# Shaping a minibinder for a beetle cardiolipin hydrolase

The target is mitochondrial cardiolipin hydrolase from darkling beetles (Tenebrionidae), possibly just one domain of it. Its site combines β-strand surface with neighboring helices and loops.

Target sequence: MKNVMCSSHFNTHTACEDNCSVTHLNTLLRFLGSAKYSISLCMYMVTLKQVTDELIKAEDRGVKVRIITDHVMYKMERSKTKLLKERYGFEVRTPPYQDSLMHHKYCLVDAEDPNLQKMFLGSLNLTVQGCLKNFEFVCITNNSTMIKRYNEEFESLWTTFENSDIFL

Starting minibinder, 78 residues: MKRKKYILRSTDPDRPAEATANLTENDAGNYRILAEWDDGQTVTLLLGRFLTDEAALQMVAAFFDPDLVFEIELVEEN

Here is the predicted structure of the unmutated complex.
Amino acid sequence: MKNVMCSSHFNTHTACEDNCSVTHLNTLLRFLGSAKYSISLCMYMVTLKQVTDELIKAEDRGVKVRIITDHVMYKMERSKTKLLKERYGFEVRTPPYQDSLMHHKYCLVDAEDPNLQKMFLGSLNLTVQGCLKNFEFVCITNNSTMIKRYNEEFESLWTTFENSDIFL
Amino acid sequence: MKRKKYILRSTDPDRPAEATANLTENDAGNYRILAEWDDGQTVTLLLGRFLTDEAALQMVAAFFDPDLVFEIELVEEN
């Protein structure tokens, strides 16, 4: 999602059209805000305050939030996943430090309920760079086959990274 | 901003599927596609600049089922 014409609107949160970057961000924020039971976020980079605000609101509503992110990106100064874990007590896991990245970018909402389940996936990091400057794509779907497969992967990685608290 | 409506129809007689896809494209070439299949599945694709309507709609179809081939018909344009 590249929308150079709307970069000033991003700072003011004013949408100008259906495809402007603010409208696209708000679509993803509404996606997170729709969660009733669970959010499973597997994301390489999270630096947007608006995302942390929605995750905090979700946890306040009793939504179970789990986050898998990259080890290096977790430790970066602007990391919101570090803020969420250290300040707000969120469950955040990473692989141990190594040469390879946790480079996945997807999110499952309410995967346990076939009537509410949905996911997004794509190339987008949850960053200003991703939302305003890069050529990106995001797919939002309720396809049950995709959700089942991605949920199985999330659960597998979650278990694999169970010892993250040792090195975070 | 261009607004178009397409029908996507599976070409496989043993695996019928049909979707209505509403497509918008802004002056910068950014796309938004909202597709709804007859079984209630949805795919929303948010794209930065892309080459053609057909390329974007084929991507939408692949997110529904990459093993089905869809014919694409434009039915409304504004």

On the target, the site includes the strand F137–T141, helical residues H24, T27, L28 and M146, and polar loop residues such as E17, N19, N142 and N143. All structures and binding outcomes here are computed predictions, not measurements. Each mutant is made from the parent sequence, meaning the best design so far, and its replacements carry forward only if it does better.

## 1. L46→K

Relative to the parent sequence, L46→K makes a poorer predicted binder. The starting design has no reliable pose on the target, nor does this mutant, so contacts cannot explain the loss. Plausibly, this position on binder strand 4 prefers a nonpolar side chain to a charge.

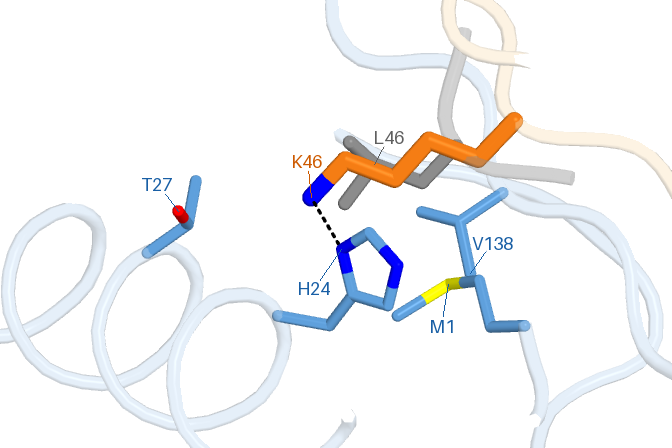
Binder L46→K, with the old side chain in gray, the new one in orange, and target H24, T27 and V138 in blue. Dashes in these pictures mark polar contacts in a single prediction; only those that persist from model to model count as bonds in the text.

## 2. G40→H/L46→W

What G40→H/L46→W does, basically, is leave predicted binding as it was. Both replacements add rings to strand 4, and the pose stays uncertain. Tryptophan is bulky but largely hydrophobic, which may be why it is tolerated.

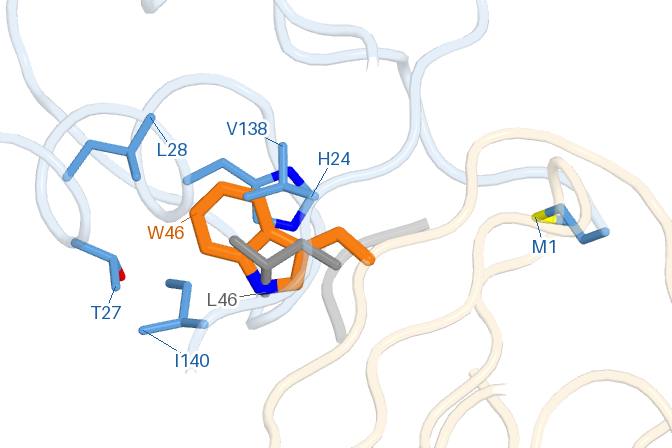
Binder L46→W with target H24, T27, L28, V138 and I140.

## 3. T24→R/R49→V

For the T24→R/R49→V mutant, predicted affinity declines. Binder strand 2 gains a positive charge while a loop loses one. With paired replacements and no trustworthy pose, neither can be assigned the blame.

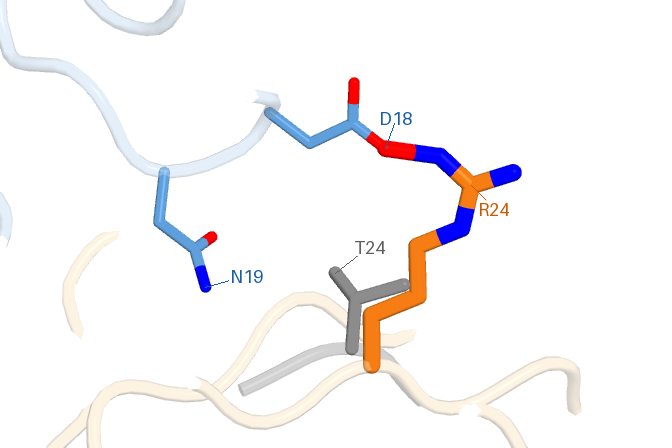
Binder T24→R with target D18 and N19.

## 4. T24→L

Once T24→L is made, the binder is expected to grip about as tightly as the parent sequence. Its placement is unresolved, but threonine's hydroxyl seems dispensable in this background.

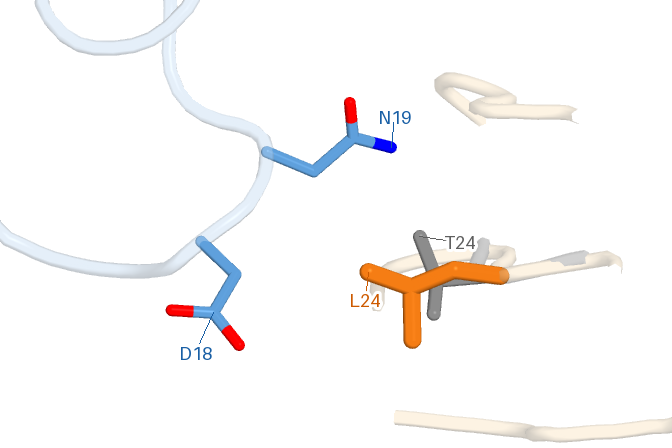
Binder T24→L with target D18 and N19.

## 5. E25→H/Q41→H

Compared with the parent sequence, E25→H/Q41→H gives an equivalent predicted binder. Histidines replace an acid on strand 2 and an amide on strand 4, keeping both positions polar without settling the pose.

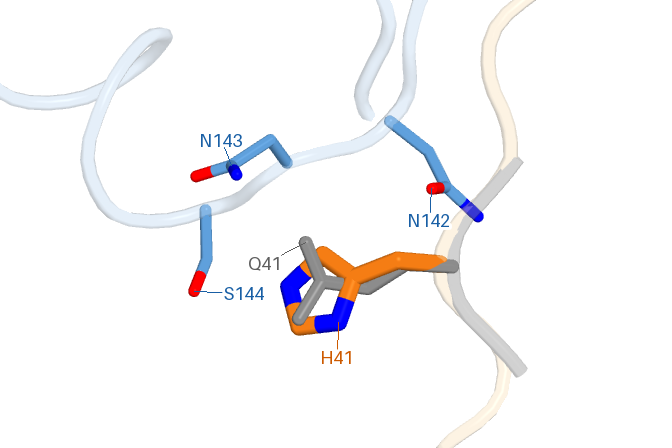
Binder Q41→H with target N142, N143 and S144.

## 6. L46→V

L46→V essentially leaves modelled binding unchanged. There are no dependable contacts to read, but tolerance of both small valine and large tryptophan suggests that hydrophobicity matters more than size here.

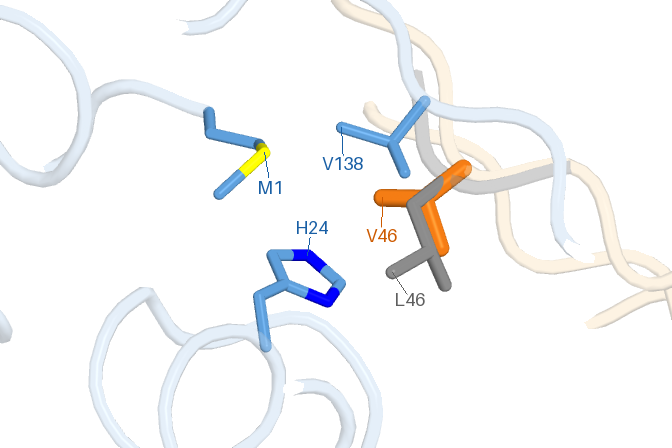
Binder L46→V with target H24 and V138.

## 7. N26→D

For the N26→D mutant, computed affinity holds steady. Aspartate adds a negative charge to strand 2 with little change in shape, and the binder's placement remains uncertain.

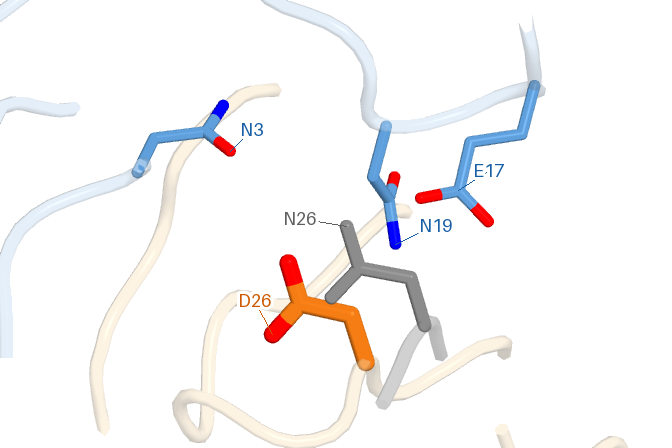
Binder N26→D with target N3, E17 and N19.

## 8. L47→I/R49→L

With L47→I/R49→L in place, the predicted grip is about as tight as that of the parent sequence. These loop replacements move a side-chain branch and remove a charge, without yielding a clear pose. Binder R49 therefore seems inessential in this background.

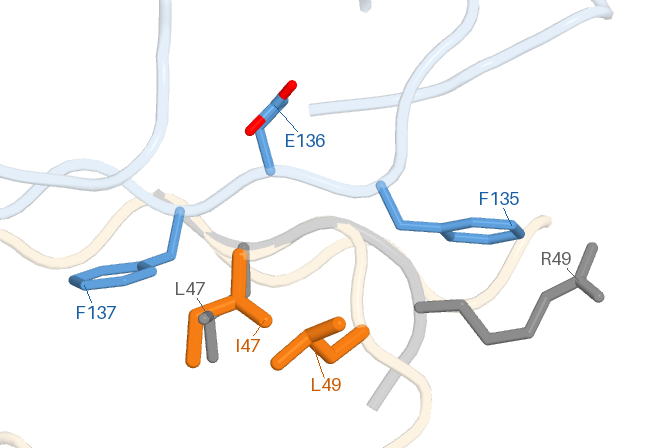
Binder L47→I/R49→L with target F135, E136 and F137.

## 9. T24→E

Relative to the parent sequence, T24→E makes an equivalent binder in the prediction. The pose is still undefined. Binder position 24 accepts either a nonpolar or an acidic side chain, with no apparent benefit from either.

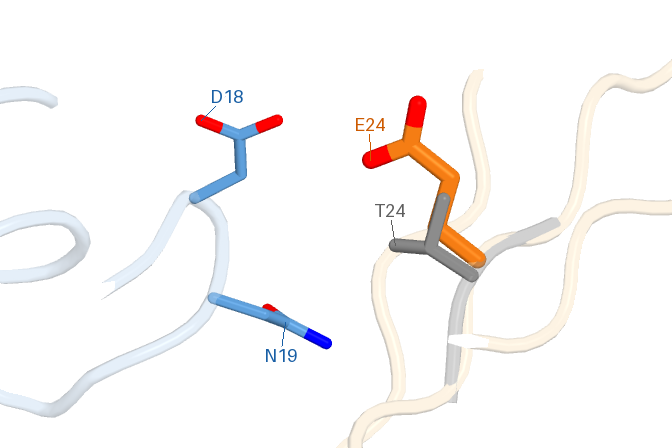
Binder T24→E with target D18 and N19.

## 10. L46→N

What L46→N does is reduce predicted binding. No reliable pose shows why, but the series is informative. Asparagine is close to leucine in size, yet like lysine it is polar and fares worse, supporting a hydrophobic preference at binder position 46.

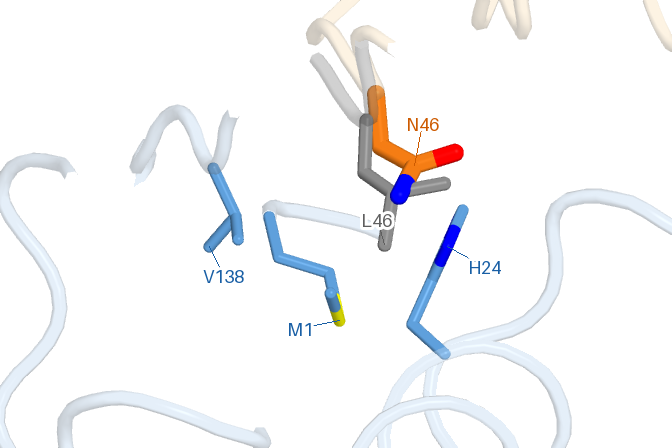
Binder L46→N with target H24 and V138.

## 11. M59→I/F63→V

For the M59→I/F63→V mutant, predicted affinity improves, and it becomes the parent sequence. The binder now has a defined pose. On its helix 1, V63 rests against target C139, T141 and M146, while I59 grazes target F137 and C139.

Compact, branched side chains may fit this largely nonpolar patch better than a long methionine and a bulky phenylalanine. The replacements arrive together, so the credit belongs to the pair.

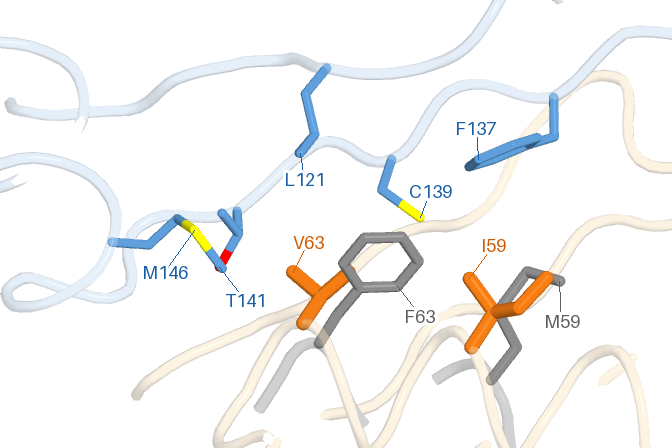
Binder M59→I/F63→V with target F137, C139, T141 and M146.

## 12. Q41→F

Once Q41→F is made, the binder is expected to hold on about as tightly as the parent sequence. Binder Q41 both packs against target N143 and hydrogen-bonds to it; phenylalanine keeps only the packing. The backbones of binder G40 and V63 gain hydrogen bonds to target N142 and N143, respectively, while binder F64 loses its bond to N143. These changes may roughly cancel.

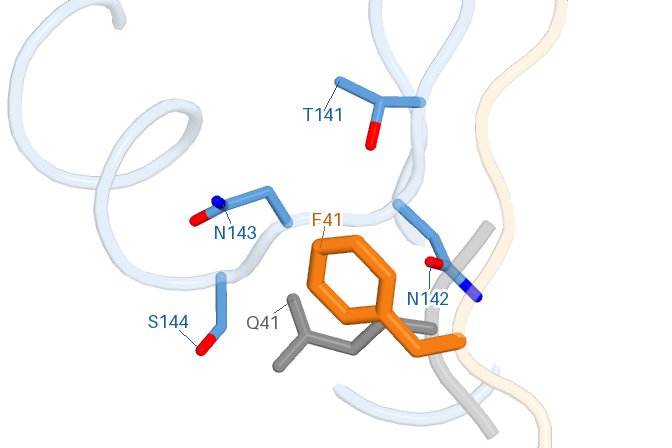
Binder Q41→F with target T141, N142, N143 and S144.

## 13. R3→V/Y31→Q

Against the parent sequence, R3→V/Y31→Q makes an equivalent predicted binder. On strand 1, valine gives up arginine's salt bridge to target D18. On strand 3, glutamine only brushes target N19 and H24, as tyrosine does. The salt bridge may contribute little, or a new backbone hydrogen bond from binder G40 to target N142 may offset its loss.

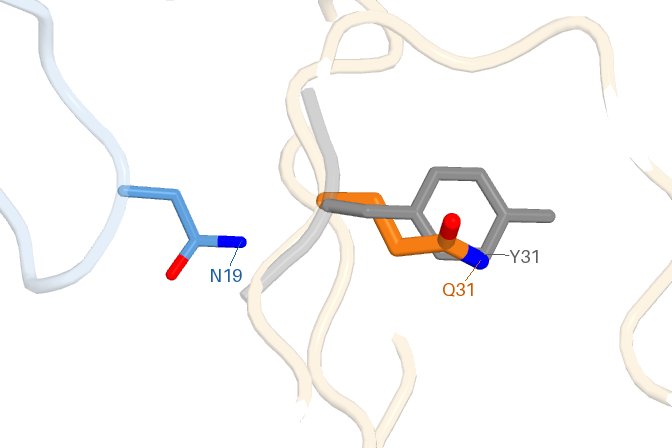
Binder Y31→Q with target N19.

## 14. R32→K

What R32→K does is boost predicted binding, so it joins the parent sequence. On strand 3, arginine makes glancing contact with target D18, N19 and T23, while lysine skims target N19 and H24. Binder M1 also loses its packing against target E17. Lysine keeps the positive charge in a smaller group, but the contacts do not explain the gain.

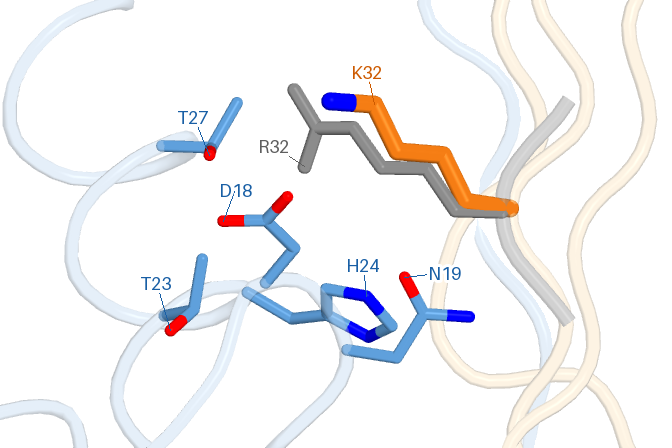
Binder R32→K with target D18, N19, T23 and H24.

## 15. L45→Y/G48→R

For the L45→Y/G48→R mutant, modelled affinity holds steady. On strand 4, tyrosine keeps leucine's contact with target C139 and adds F137. In the following loop, arginine preserves the backbone pairing with target E136, lies against F135 and hydrogen-bonds to the backbone of K133.

Neighboring binder residues gain packing too, but binder R49 and I59 lose theirs on target F135 and F137, and binder N30 loses a hydrogen bond to target N19. The larger side chains appear to trade some contacts for others.

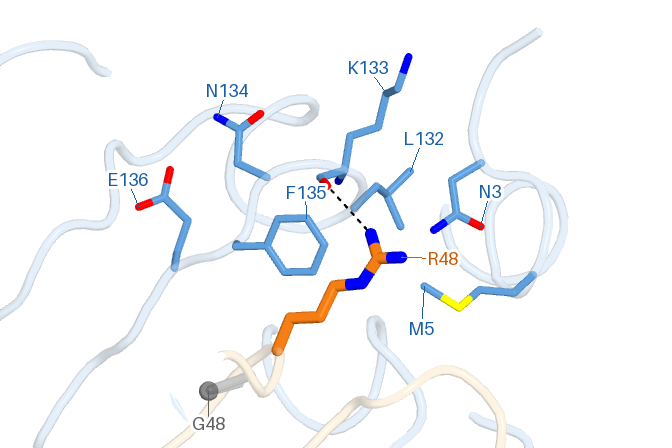
Binder G48→R with target K133, F135 and E136.

## 16. E25→S/L47→F

Once E25→S/L47→F is made, the binder is predicted to grip more loosely than the parent sequence. Binder position 25 hardly reaches target N19 either way. Phenylalanine keeps leucine's contacts with target H24, L124 and E136 and adds L28, C131 and V138.

Elsewhere, binder N26, N30 and F50 lose interactions with target E17, N19 and F137, respectively. The ring may fill its pocket at the expense of the surrounding fit, though the serine could also be responsible.

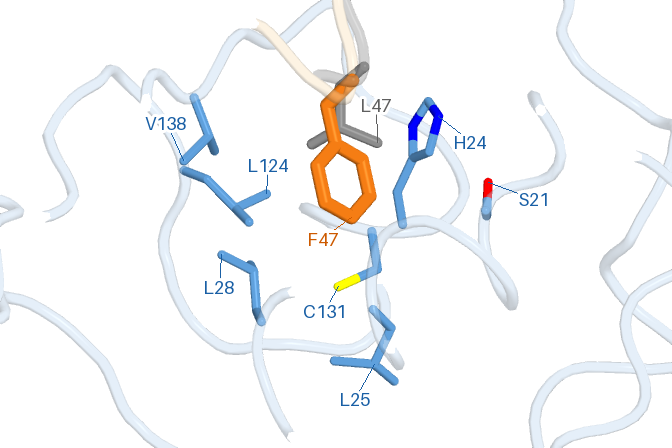
Binder L47→F with target H24, L28, L124, C131 and V138.

## 17. Q41→I

Relative to the parent sequence, Q41→I makes a far better predicted binder, and it is kept. Isoleucine loses glutamine's hydrogen bond to target N143 but still packs there. Binder G40 and V63 gain backbone hydrogen bonds to target N142 and N143, and V63 renews its packing against target M146.

β-branched residues favor strands, so isoleucine may steady strand 4 in a way that histidine and phenylalanine, tried in earlier backgrounds, do not. This is tentative: Q41→F gains the same hydrogen bonds without improving, so those bonds alone cannot explain so large an effect.

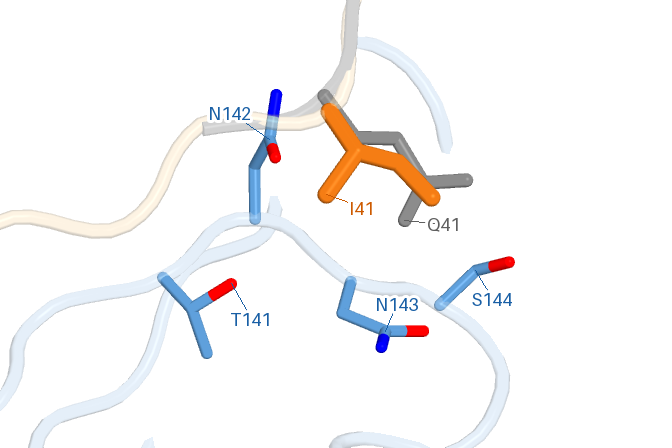
Binder Q41→I with target T141, N142, N143 and S144.

## What this target wants from a binder

The best design carries R32→K/Q41→I/M59→I/F63→V. It is predicted to bind far better than the start, with a confidently modelled interface.

Final sequence: MKRKKYILRSTDPDRPAEATANLTENDAGNYKILAEWDDGITVTLLLGRFLTDEAALQIVAAVFDPDLVFEIELVEEN

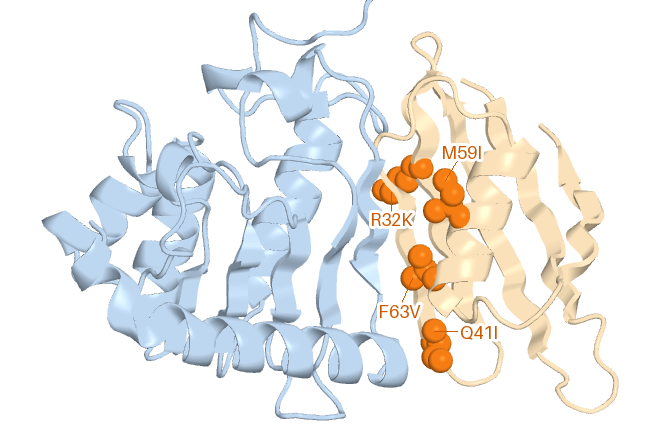
The final complex, with the target in pale blue, the binder in pale orange, and side chains that differ from the start as orange spheres.

The predictions favor a binder that pairs with the target's strand: the backbones of binder T44, L46 and G48 hydrogen-bond to those of target I140, V138 and E136. Nonpolar side chains flank this pairing. Binder V43 and L45 cover target C139, binder L46 meets target H24, T27, L28 and V138, and binder L47 lies against target H24, L124 and E136.

They also favor compact, branched hydrophobes: isoleucine at binder position 41 beside target N143, and the binder pair I59 and V63 over target F137, C139, T141 and M146. At the polar edge, binder T24, N26 and N30 hydrogen-bond to target N19, and lysine is preferred to arginine at binder position 32.

The predictions argue against lysine or asparagine at binder position 46, and against the pairs T24→R/R49→V and E25→S/L47→F. Enlarging side chains to reach more of the target brings no predicted gain in these mutants.